# Reading a minibinder interface on a DUF86 protein

The target was a DUF86 domain-containing protein from a Thermoprotei archaeon: MSVDKEYVKKITVEIKDTVHEILVITSRPFDDLSRSDLMAIRYYLIVLAEALSSLALHIARRALGKKPLTPIEAFRILRDHHLITSEECDDIIKLVRLRNLLVHRYWTIDDKRIYDNIKKNFRELLGVVDKIARYVQVL

The starting design was a 91-residue minibinder: NDELREAFEEFQRAQQRFADAVRRNPGAKEISPEVLEAVKEFFKAAYKFAKEYRDDDDDDDYEEDRLILQFSFNFDFFRFQLAEYLKKLLQ

This is the structural model for those sequences.
Amino acid sequence: MSVDKEYVKKITVEIKDTVHEILVITSRPFDDLSRSDLMAIRYYLIVLAEALSSLALHIARRALGKKPLTPIEAFRILRDHHLITSEECDDIIKLVRLRNLLVHRYWTIDDKRIYDNIKKNFRELLGVVDKIARYVQVL
Amino acid sequence: NDELREAFEEFQRAQQRFADAVRRNPGAKEISPEVLEAVKEFFKAAYKFAKEYRDDDDDDDYEEDRLILQFSFNFDFFRFQLAEYLKKLLQ
């Protein structure tokens, strides 16, 4: 099996665009965000988690010869192969678990907590995506 | 691969039945028989999908990638739902 470099290029653009959209919305104070803004953040977080998971599954399977059954397993495989750091892996896994809560609306969503976490370190995802894209280019 | 797609669809239905069983059995002080049966059916369906996925040598496309992505998220959410259900039994 081989990595689909065109797919990786397309998915990394989608991830970067999605991170950008989230950062634009959260550039304003939380109290200034409308209900529509909060729903947009939730939607973009779902898209982001799914795109990152799709990328990790693709890399684990086609570049590393593994067959993970979960996105969390896929990210741990990437960590174990030094494509992402342990801290990056832990942060992405939290995002994947947040996506499940958002999609299923299992309980009350704490939009303020989500906002605060985005303000803290969300830009680091751009660096993760760039590292993976560069790795794929030299395959 | 019709077998992988069919296995995924069975897995989706098992997940739905589990969610419904939990919803129908709120406030249980012990594991509801309905919930227990739904758990057993879910693991059977998940195992069947995992077996079909591992046995599939024809890796030409994005449909397999999409199915494993959906399976992965749904399985992780099932574990969360089950943990929450069991946590309530221990209160």

The binder's third helix lay along the site. Its beginning met the target's basic patch at Arg61 and Arg62, its middle covered the target's Leu57 and Leu69, and its far end reached Asn100, His104 and Tyr106. The binder's second helix and the following loop faced the target loop carrying Lys67. All structures and effects on binding described here were computed, not measured.

## Along the third helix

Following Asp65→Trp + Phe77→Met, the complex was predicted to be less stable. Asp65 had formed salt bridges with the target's Arg61 and Arg62, while Phe77 had rested against its Asn100, His104 and Tyr106. The mutant could not be placed reliably on the target. Replacing an acid with a bulky neutral ring beside arginines was a plausible cause, though the substitutions were not tested separately.

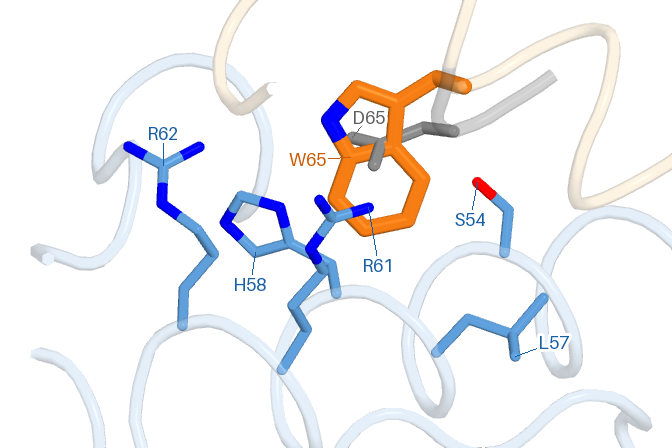
Asp65→Trp near the target's His58, Arg61 and Arg62, with the old side chain gray, the new one orange and target residues blue. The close-ups each come from a single predicted structure, whose polar contacts are dashed; the description keeps to bonds found in a majority of the models.

Introducing Gln81→Asn gave steady predicted binding. Gln81 had only grazed the target's Tyr106, and the shorter amide grazed Tyr106 and Trp107, so little seemed to depend on it. The starting sequence remained the working design.

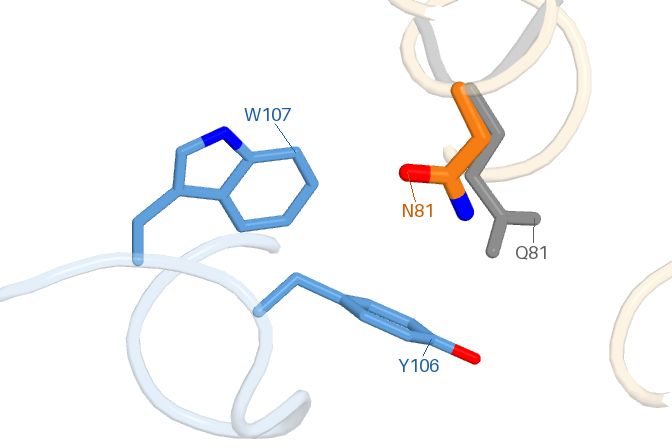
Gln81→Asn beside the target's Tyr106 and Trp107.

For Asp59→Thr + Phe73→Tyr + Phe77→Gln, predicted affinity was higher, and this mutant became the working design. Thr59 gave up a salt bridge to the target's Arg61 and a contact with Met1. Tyr73 kept the target's Glu50 and Arg99 but left Ser53, Pro71 and Val96, while Gln77 kept only His104. Elsewhere, binder Tyr53 gained a hydrogen bond to the backbone of target Pro68. More polar side chains may have suited the polar surface facing positions 73 and 77, but the mostly shrinking contacts did not explain the gain, and no single substitution could be credited.

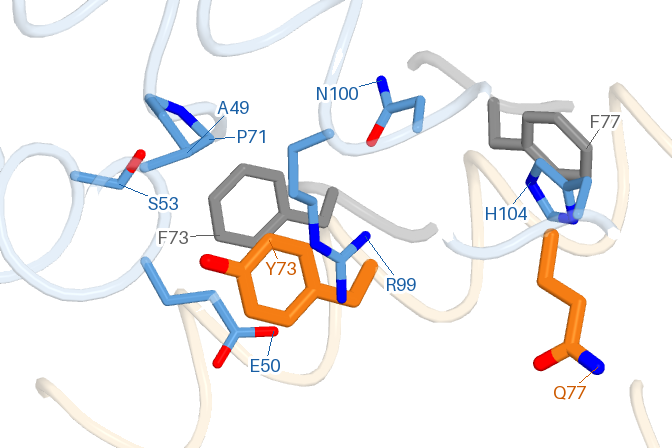
Phe73→Tyr and Phe77→Gln near the target's Glu50, Arg99, Asn100 and His104.

## The basic patch and the adjoining loop

When introduced into this binder, Asp65→Glu improved predicted binding and was carried forward. Glu65 retained the aspartate's hydrogen bond to the target's His58 and its salt bridges to Arg61 and Arg62, and it also lay against His58 and Arg61. The extra methylene probably added packing while keeping the charge within reach of its partners. Farther along, binder Gln77 gained a hydrogen bond to target His104.

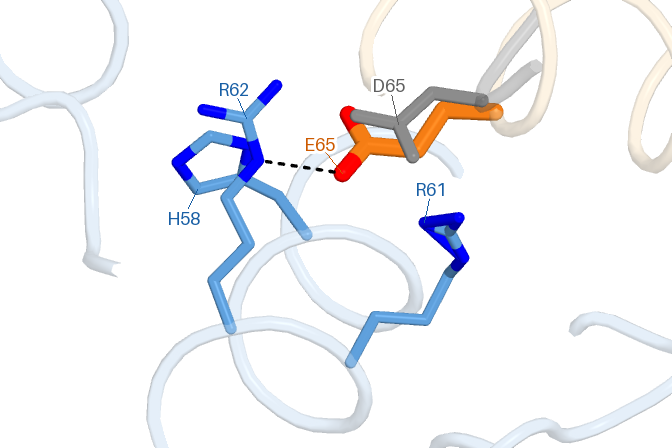
Asp65→Glu among the target's His58, Arg61 and Arg62.

The mutant Glu65→Asp + Tyr73→Phe was predicted to be affinity-lowering and was dropped. Asp65 kept the polar interactions but lost the packing against the target's His58 and Arg61, and the Gln77 hydrogen bond disappeared. Phe73 regained contact with target Pro71. The decline fitted a preference for glutamate at 65, while leaving the value of the Tyr73 hydroxyl unsettled.

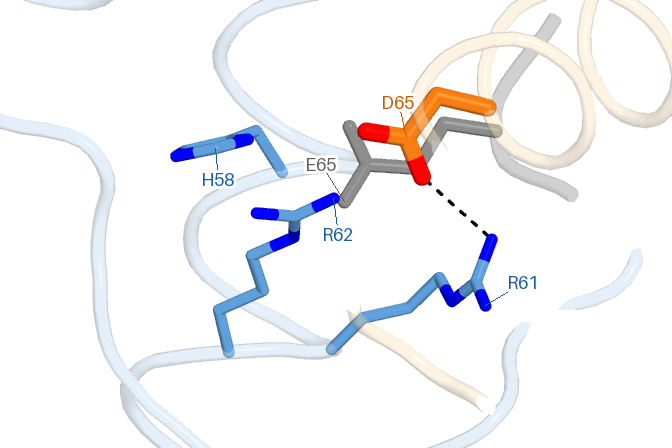
Glu65→Asp facing the target's His58, Arg61 and Arg62.

With Tyr62→Leu in the binder, binding was expected to improve, and the working design took this substitution. The tyrosine had hydrogen-bonded to the target's Asp4 and touched Tyr7 and Arg62, whereas leucine touched only Tyr7. However, binder Glu65 now reached target Leu57, binder Leu69 met target Ser53, and the backbone of binder Arg54 bonded to target Lys67. The smaller side chain may have let the binder settle more closely, outweighing the lost hydrogen bond.

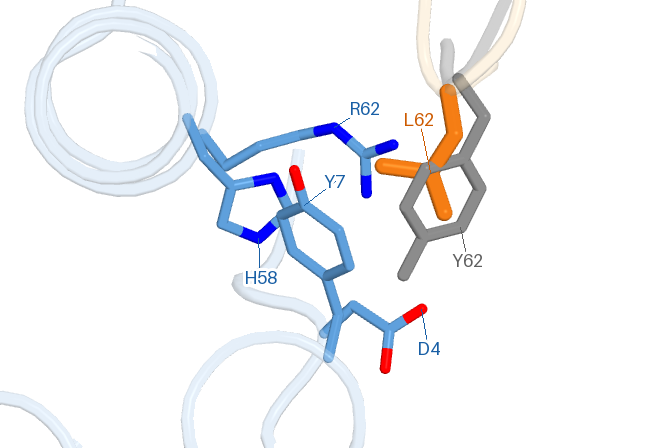
Tyr62→Leu near the target's Asp4, Tyr7 and Arg62.

Following Thr59→Asp + Glu65→Asp, the modelled complex was less stable, so both were discarded. Thr59, which by now hydrogen-bonded to the target's Arg61, gave way to an aspartate that hardly reached it. Asp65 lost the salt bridge to target Arg62 and the packing on Leu57, His58 and Arg61. Either substitution could have contributed, but simply placing acids near arginines appeared insufficient without the right reach.

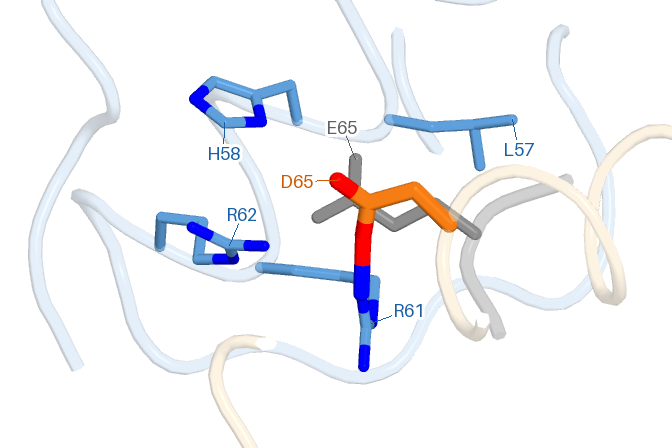
Glu65→Asp beside the target's Leu57, His58, Arg61 and Arg62.

Introducing Ile31→Leu + Asp58→Leu gave tighter predicted binding, and both joined the working design. Position 31 had no lasting target contact before or after. Asp58 had also had none, but Leu58 nestled against the target's Met1, Arg61, Gly65 and Lys67. Arginine and lysine have long hydrocarbon stems that a leucine can cover. This made Leu58 the likelier contributor, although it was not tested alone, and hydrogen bonds from the binder's Asp76 and Tyr53 backbone were lost.

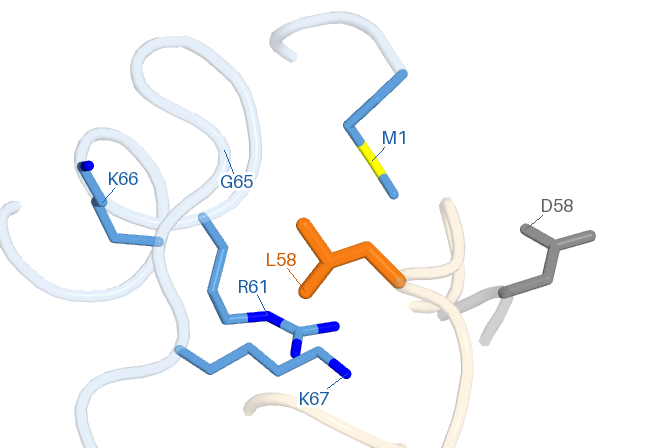
Asp58→Leu among the target's Met1, Arg61, Gly65 and Lys67.

## Around the target's Leu57, Lys67 and Leu69

For Ile68→Tyr + Lys87→Phe, predicted affinity was far lower, and the pair was rejected. Ile68 had sat against the target's Leu57 and Leu69, while Lys87 had made no stable contact. No dependable arrangement emerged for the mutant. A tyrosine may have been too large for the space between those leucines, though an effect of Phe87 could not be excluded.

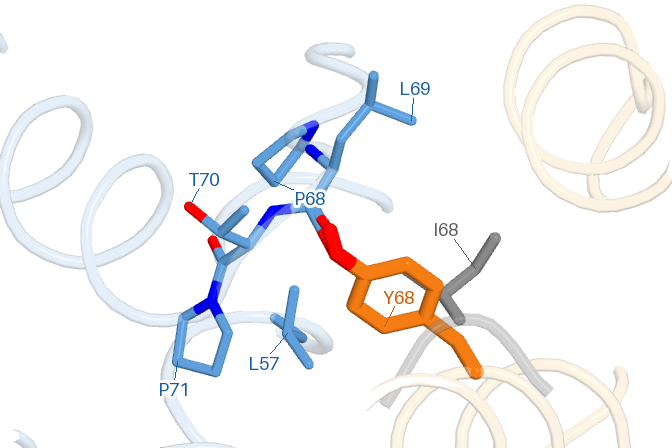
Ile68→Tyr near the target's Leu57, Pro68 and Leu69.

When introduced into the working design, Ala50→Asp + Glu65→Gln severely impaired predicted binding and was set aside. Ala50 had just brushed the target's Leu69, and Glu65 had engaged the basic patch. Again the mutant's position on the target was uncertain. Glutamine has glutamate's length but cannot form salt bridges, and Asp50 put a charge near a hydrophobic side chain, so either could have been costly.

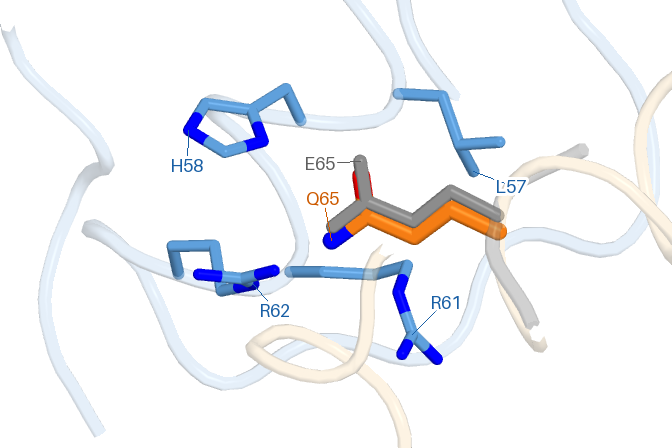
Glu65→Gln, with the mutant overlaid on the earlier design's pose, near the target's Leu57, His58, Arg61 and Arg62.

The mutant Ile68→Val + Glu84→Asp was predicted to be affinity-preserving. Valine still touched the target's Leu57 and Leu69, and Asp84 leaned on Tyr106, which Glu84 had only skimmed. Binder Ala50 and Phe80 picked up packing on target Leu69 and Trp107, respectively. These additions brought no evident benefit, and the working design was unchanged.

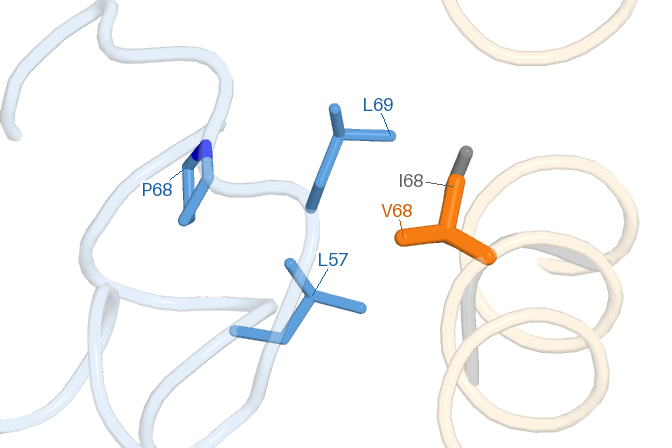
Ile68→Val beside the target's Leu57, Pro68 and Leu69.

With Arg54→Leu in the binder, binding was expected to stay about the same, and the substitution was not kept. Leucine preserved the hydrogen bond to the target's Lys67 and added some packing against it. That bond came from the binder's backbone, which probably explained why the side chain mattered little.

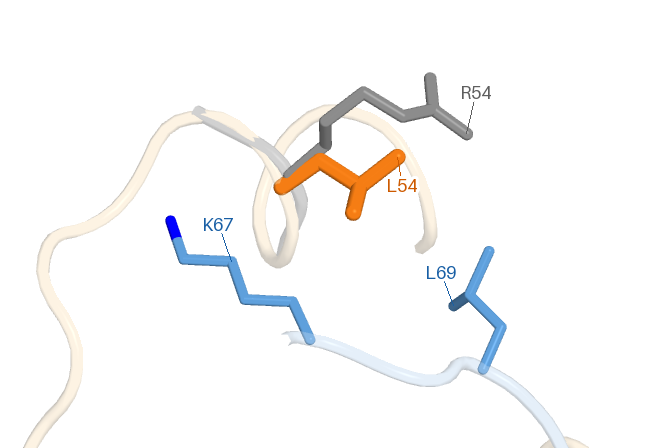
Arg54→Leu near the target's Lys67 and Leu69.

Following Ser32→Ala + Ile68→Val, the complex was predicted to be about equally stable, and neither was adopted. Position 32 had no persistent target contact with either residue. Valine again met the target's Leu57 and Leu69, apparently doing the same job as isoleucine.

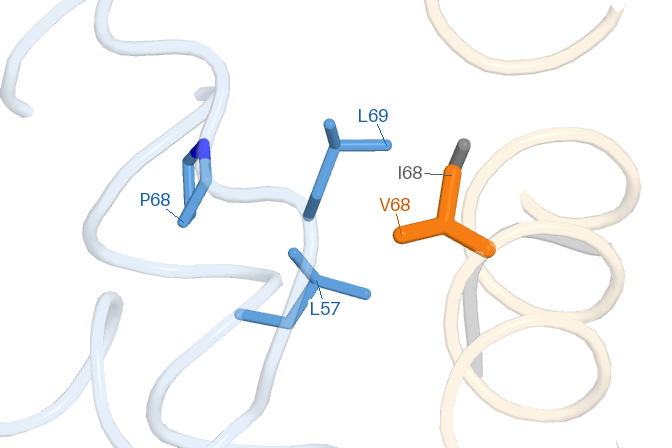
Ile68→Val against the target's Leu57 and Leu69.

Introducing Tyr53→Phe + Leu58→Met gave looser predicted binding, so the working design stood. Met58 touched the same target residues as leucine. Phe53 still lay on the target's Lys67 and Leu69 but lost the hydrogen bonds to Arg61 and the Pro68 backbone. Some packing by binder Glu65 and Leu69 also vanished. The missing hydroxyl was the more obvious explanation, although methionine's greater flexibility might have contributed.

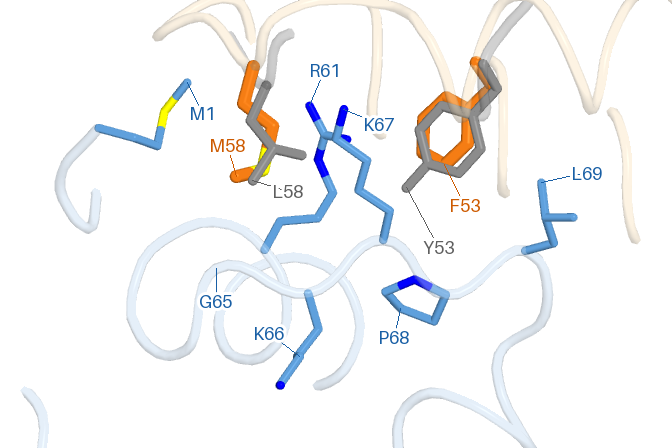
Tyr53→Phe and Leu58→Met near the target's Met1, Arg61, Lys67, Pro68 and Leu69.

## The end and middle of the third helix

For Lys87→Glu, predicted affinity was similar, and lysine was retained. Neither side chain held a contact with the target, which probably explained why even reversing the charge made little difference.

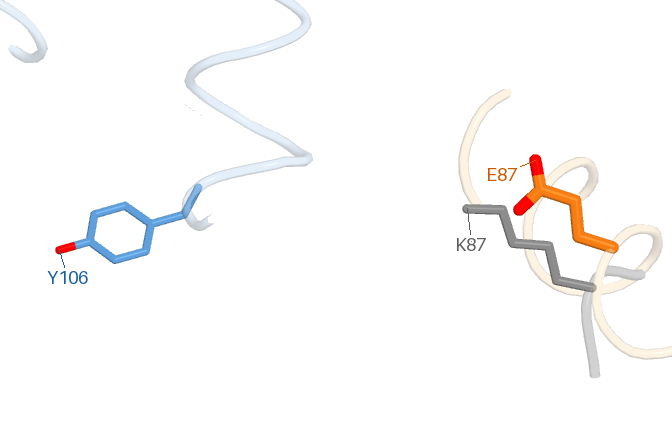
Lys87→Glu with the target's Tyr106.

When introduced alone, Ile68→Val had no appreciable effect on predicted binding, and isoleucine stayed. The contacts with the target's Leu57 and Leu69 persisted. As the paired mutants had suggested, isoleucine's extra carbon seemed dispensable.

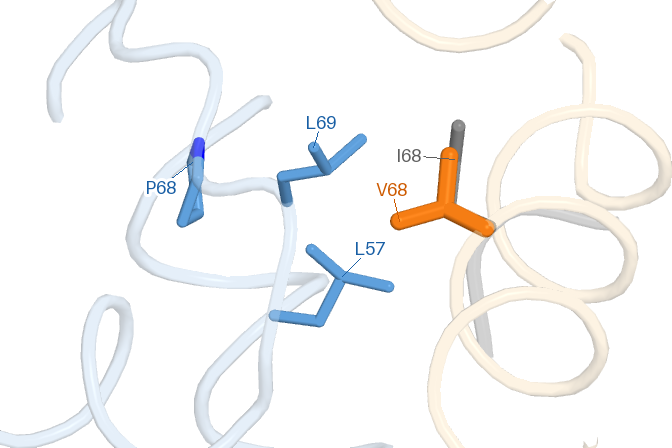
Ile68→Val near the target's Leu57, Pro68 and Leu69.

## The whole interface

The best design carried Ile31→Leu + Asp58→Leu + Asp59→Thr + Tyr62→Leu + Asp65→Glu + Phe73→Tyr + Phe77→Gln. It was predicted to bind far better than the starting design, with a confidently modelled interface.

Its sequence was: NDELREAFEEFQRAQQRFADAVRRNPGAKELSPEVLEAVKEFFKAAYKFAKEYRDDDLTDDLEEERLILQFSYNFDQFRFQLAEYLKKLLQ

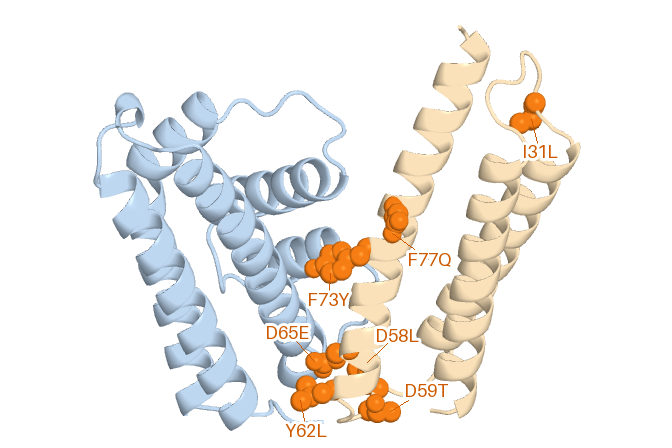
The final complex, with the target pale blue, the binder pale orange and side chains that differ from the start shown as orange spheres.

At the target's His58, Arg61 and Arg62, the predictions favored glutamate at binder position 65, which offered both charge and packing, with binder Glu64 also pairing with Arg61. Nearby, they favored leucine over tyrosine at 62, against target Tyr7. Leucine at 58, covering the stems of target Arg61 and Lys67, and a hydrogen-bonding tyrosine at 53 were also preferred, on evidence from paired substitutions.

Around the target's Leu57 and Leu69, the modelled interface was hydrophobic, with isoleucine or valine at binder position 68, supported by binder Leu69 and Phe71. Toward the target's Arg99, Asn100 and His104 it used Tyr73, Asp76, Gln77 and Phe80, whose individual contributions remained unresolved. Binder positions 54, 81 and 87 tolerated the single substitutions tried.

The predictions argued against shortening Glu65. Less certainly, because each came with another substitution, they also disfavored removing the charge at 65, dropping the Tyr53 hydroxyl, placing a large ring at 68 or putting an acid at 50.